Interviewer: What is the target, and where does the binder sit?

Designer: It is a bacterial protein listed as an acyl-CoA dehydrogenase, possibly just one domain of it. The site combines a loop with neighbouring helices. All structures and binding effects here are computed estimates, not measurements.

Interviewer: The target sequence is: MVTADNTPSFTRDIQPLFRESDRESMEFALDLWDYQEVRANAEVILERLSDGTMPCDGEWPEEQIAQFRRWVEAGMPA

The starting binder, a nanobody, is: DVQLVESGGGLVQPGGSLRLSCAASESISSNESMAWYRQGPGEQRELVAVIRRGDRQNYADSVKGRFTISRDNAKNMVYLLMSNLRPEDTAVYYCNRFLGRPWGQGTQVTVSS

How do they meet?

Designer: With each chain numbered sequentially, the binder's CDR2 lies against target loop residues E27 to L30 and helix residue E37. CDR1 faces the target's Q36, A40 and N41, while CDR3 reaches M26, the loop, E43, V44 and R48.

Interviewer: The first step is R52K, in CDR2. What is the predicted effect on binding?

Designer: Decline, and a large one. Binder R52 hydrogen-bonds to the target's E27 backbone, touches A29 and L30, and forms a salt bridge with E37. With lysine, the binder cannot be placed reliably. Charge alone seems unable to replace arginine's branched tip.

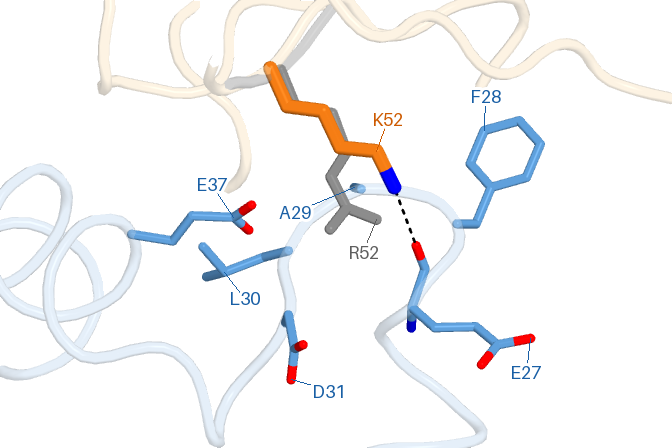
R52K near target E27, A29 and E37, with the old side chain gray, the new one orange and target residues blue. Dashes in these pictures mark polar contacts in a single prediction; a bond that most other predictions lack is treated as absent in the text.

Interviewer: Is F98L, in CDR3, predicted to outperform the running best?

Designer: No, it underperforms. The binder's ring covers target M26, A29 and L30, whereas leucine reaches only the latter two. Binder L99 picks up M26, but hydrogen bonds to the target loop shift or vanish. The larger ring probably seats the binder better.

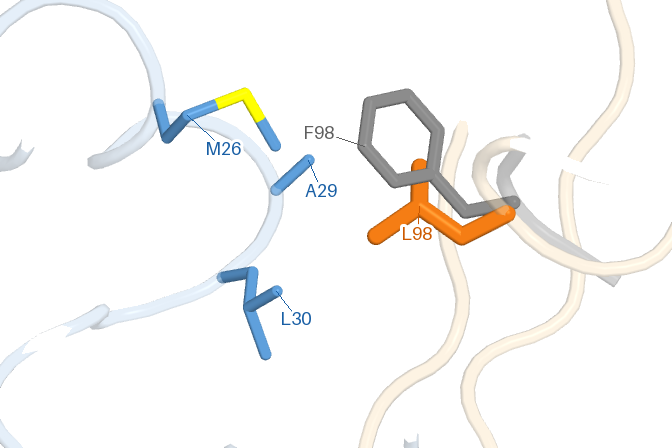
F98L beside target M26, A29 and L30.

Interviewer: Tag the prediction for N58L, in CDR2: better, worse or tie?

Designer: Tie. Leucine still touches target F28 but gives up asparagine's hydrogen bond to its backbone, so that bond looks dispensable. The starting design stays.

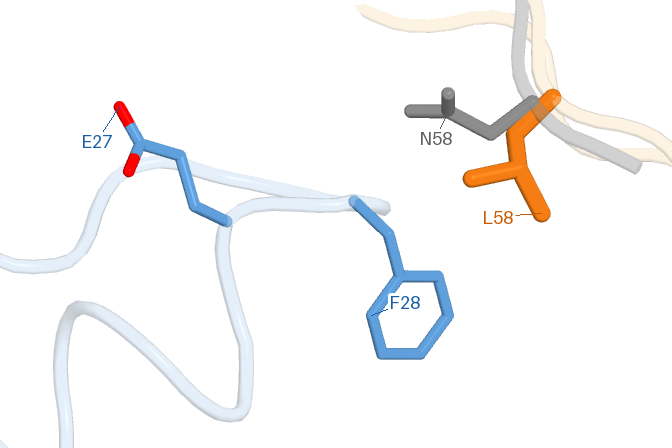
N58L beside target E27 and F28.

Interviewer: Is N31D, in CDR1, expected to make the binder stickier?

Designer: Yes, stickier, and it becomes the running best. Asparagine rests against target Q36, while aspartate only grazes A40 and N41. Farther away, binder R101 gains a salt bridge to target D51. The local contacts don't explain the gain.

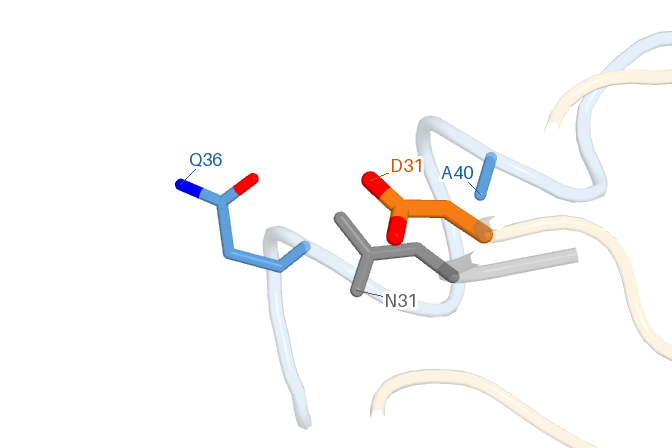
N31D near target Q36 and A40.

Interviewer: A verdict on the predicted effect of N58D/L99I?

Designer: Decline, a steep one. Binder N58 meets target F28, and L99 in CDR3 touches M26, V44 and R48. After both edits, no dependable pose emerges. A charge beside the target's ring or altered branching in CDR3 could be responsible.

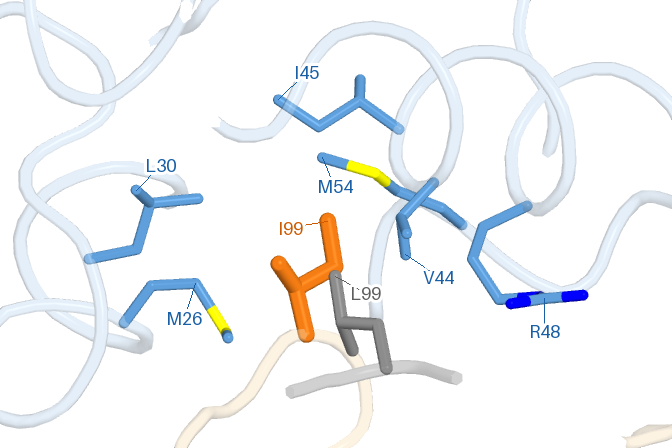
L99I among target M26, V44 and R48.

Interviewer: Would you say L99M/G100V, both in CDR3, beats the running best in the prediction?

Designer: No, it falls far short. Methionine keeps target M26 and R48 and exchanges V44 for M54. Valine presses against V44, which glycine only brushes. Meanwhile binder R97 loses V44 and its salt bridge to E43. The added bulk may displace it, though neither edit is isolated.

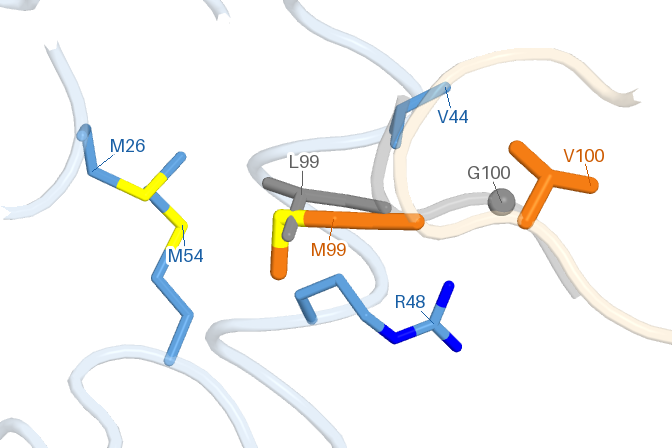
L99M/G100V near target M26, V44, R48 and M54.

Interviewer: Better, worse or tie for E32V/S33N, in CDR1?

Designer: Better, as modelled, so both edits carry forward. Position 32 stays at the fringe. Asparagine keeps serine's hydrogen bonds to the target's A29 backbone and N41, and adds side-chain bonds to E37 and N41. Its amide plausibly ties loop and helix together, although removing a glutamate near an acidic surface may also help.

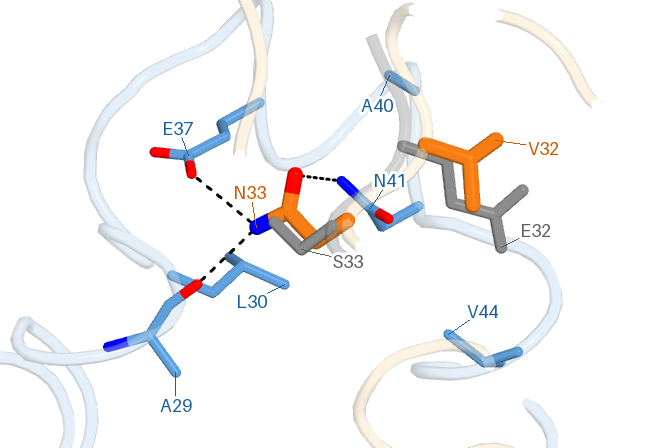
E32V/S33N near target A29, E37, A40 and N41.

Interviewer: Does N58Y give a stickier binder in the model?

Designer: Yes, and it is the new running best. By now binder N58 touches target F28 without a hydrogen bond. Tyrosine keeps that contact, and binder R52 gains bonds to the F28 and A29 backbone. Ring against ring may steady this loop in a way leucine does not.

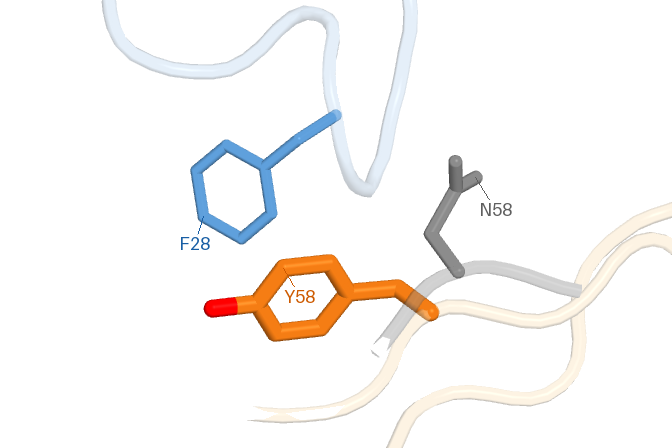
N58Y beside target F28.

Interviewer: What is predicted for Y58R?

Designer: Decline. Arginine also lies against target F28, and binder V50 joins it there. The contacts offer no clear cause, but a flexible, charged chain may suit F28 less than tyrosine does.

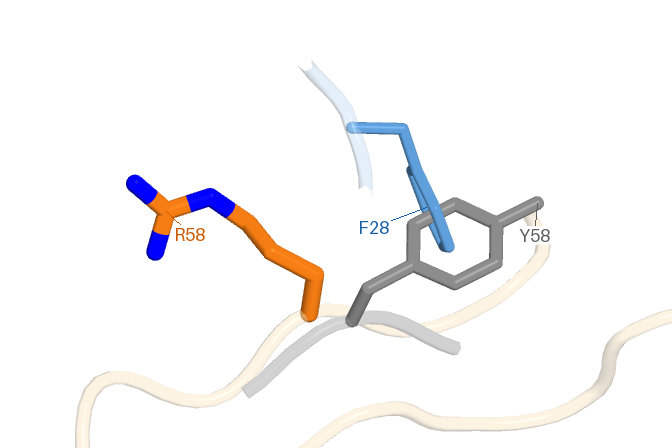
Y58R beside target F28.

Interviewer: Is N33F expected to outperform the running best?

Designer: No, it underperforms badly. Phenylalanine touches target L30, E37 and N41 but cannot make asparagine's side-chain hydrogen bonds to A29, E37 and N41. Binder R52 also loses its bonds to the E27 and A29 backbone. This spot apparently wants a compact polar group.

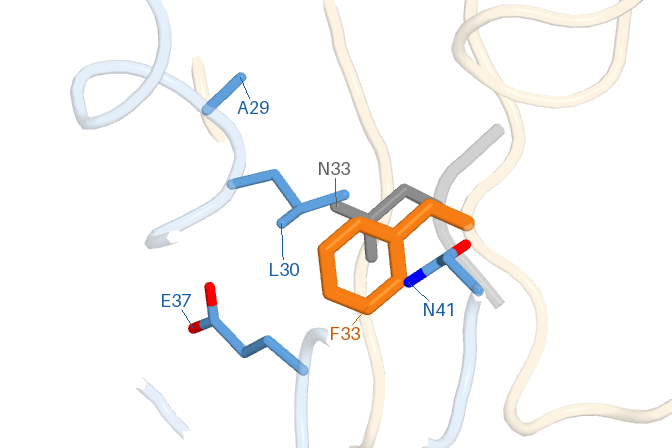
N33F among target A29, L30, E37 and N41.

Interviewer: Which tag does the prediction give V32T/R52K?

Designer: Worse. Threonine, like valine, merely skims target A40 and N41. Lysine retains the E37 salt bridge and the F28 backbone bond but loses those to E27 and A29, and binder N33 lets go of E37. Given its earlier result alone, lysine is the likelier cause.

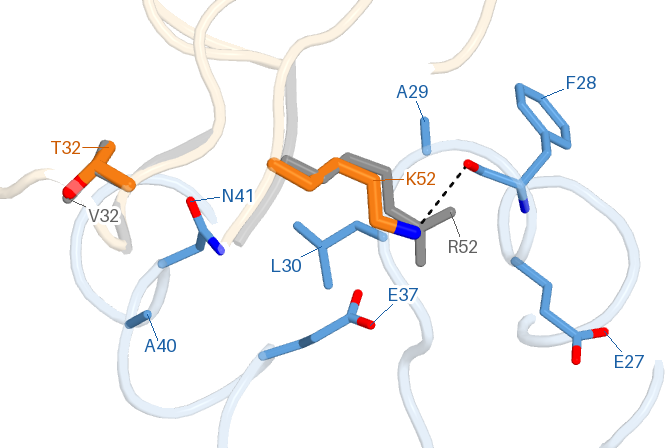
V32T/R52K near target E27, F28, A29, E37 and N41.

Interviewer: Should G100Q be stickier, going by the model?

Designer: No, much less sticky. Glutamine settles against target V44, where glycine makes little contact, and binder R97 loses its salt bridges to E43 and E47. This echoes the valine variant and suggests that CDR3 needs glycine's small size or backbone freedom here.

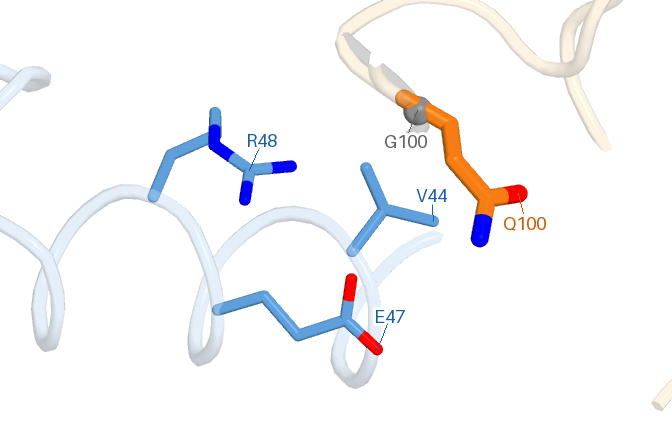
G100Q near target V44, E47 and R48.

Interviewer: Sum up the predicted effect of R52E/Y58W.

Designer: Decline, a severe one. Glutamate touches target A29 but loses arginine's backbone bonds and salt bridge, bringing negative charge toward E37. Binder N33 loses hydrogen bonds too. Tryptophan still meets F28. I suspect the charge reversal, but tryptophan's share is unknown.

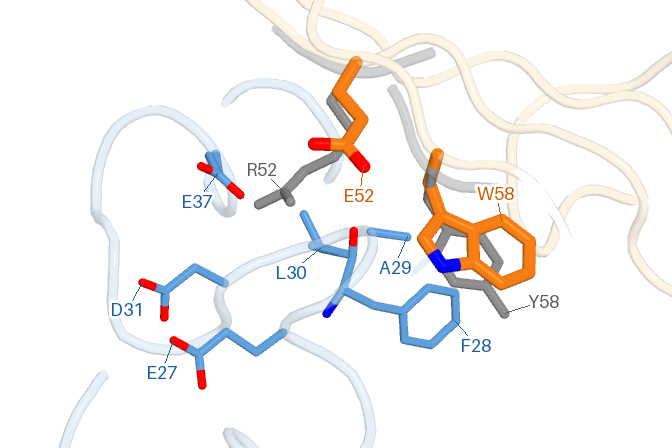
R52E/Y58W near target E27, F28, A29 and E37.

Interviewer: Is it fair to say R52S is predicted to beat the running best?

Designer: No, it does worse. Of arginine's network, serine keeps only the bond to the target's A29 backbone, and binder N33 again loses E37. Serine seems too short to span loop and helix.

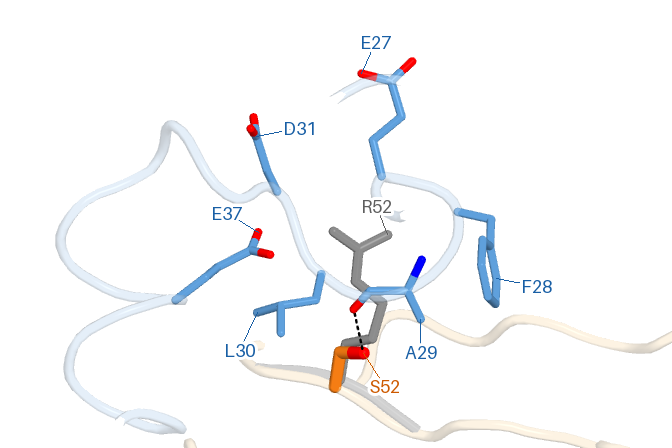
R52S near target E27, F28, A29 and E37.

Interviewer: And R53Q, in CDR2: better, worse or tie?

Designer: A predicted tie. Arginine leans on target Q36. Glutamine does too, adding a bond to its backbone and contact with E37, yet without evident benefit. The running best keeps R53.

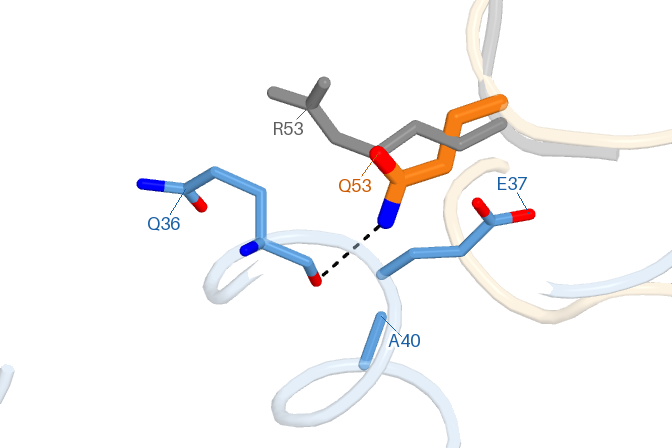
R53Q near target Q36, E37 and A40.

Interviewer: Is R53G/R101E modelled as stickier?

Designer: No, about equally sticky, so neither edit is kept. Glycine gives up target Q36. In CDR3, glutamate still touches target R48 and removes the positive charge beside it, but sits near negative D51. It may trade one repulsion for another, or the edits may offset each other.

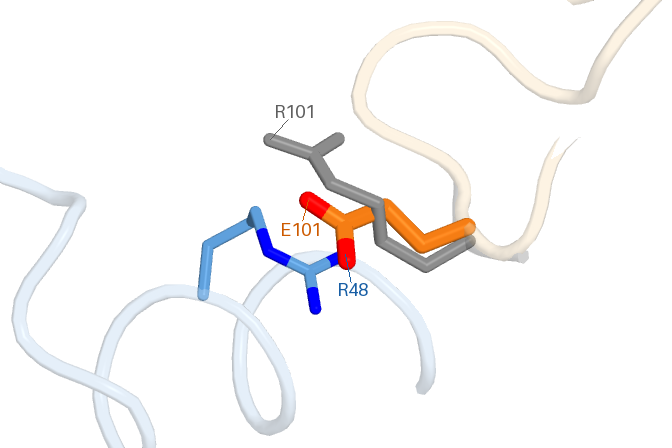
R101E beside target R48.

Interviewer: A verdict on the prediction on R53Q/Y58D?

Designer: Decline. Glutamine now only brushes target Q36, E37 and A40. Aspartate still touches F28, but binder R52 loses its bonds to E27 and A29, and binder R56 loses its E37 salt bridge. Since R53Q alone ties, replacing the ring with an acid is the probable cause.

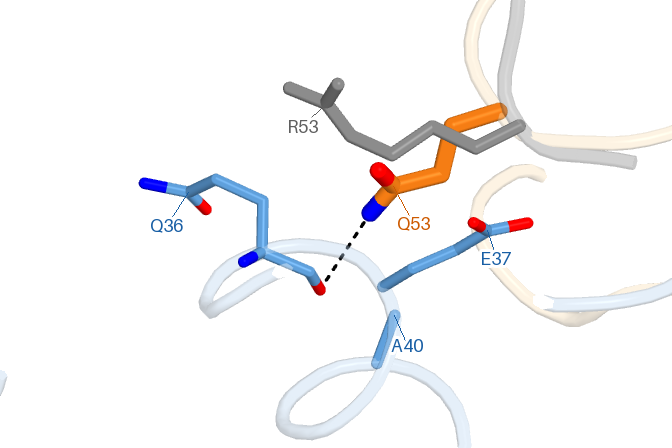
R53Q near target Q36, E37 and A40.

Interviewer: Which design comes out best overall?

Designer: The one carrying N31D/E32V/S33N/N58Y. It is predicted to bind far better than the start, with a confidently modelled interface. Its sequence is: DVQLVESGGGLVQPGGSLRLSCAASESISSDVNMAWYRQGPGEQRELVAVIRRGDRQYYADSVKGRFTISRDNAKNMVYLLMSNLRPEDTAVYYCNRFLGRPWGQGTQVTVSS

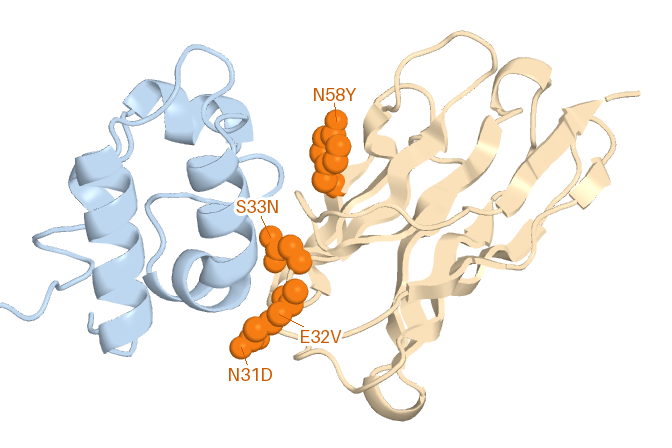
The final complex, target pale blue and binder pale orange, with side chains that differ from the start as orange spheres.

Interviewer: So what does this target want from a binder?

Designer: The predictions favor hydrogen bonds linking its exposed loop backbone to the helix at E37 and N41. Arginine at binder position 52 and asparagine at 33 supply them. They also favor tyrosine at 58 against target F28, and phenylalanine at 98 over A29 and L30.

In CDR3, glycine at 100 appears to let binder R97 pair with target E43 and E47, while L99 holds R48. Aspartate at 31 is favored for unclear reasons, and valine at 32 is supported only alongside N33. Position 53 looks tolerant, and perhaps 101 too.

The predictions argue against replacing R52, even with lysine, and against a bulky ring at 33, a charge at 58, leucine at 98 or added bulk at 100.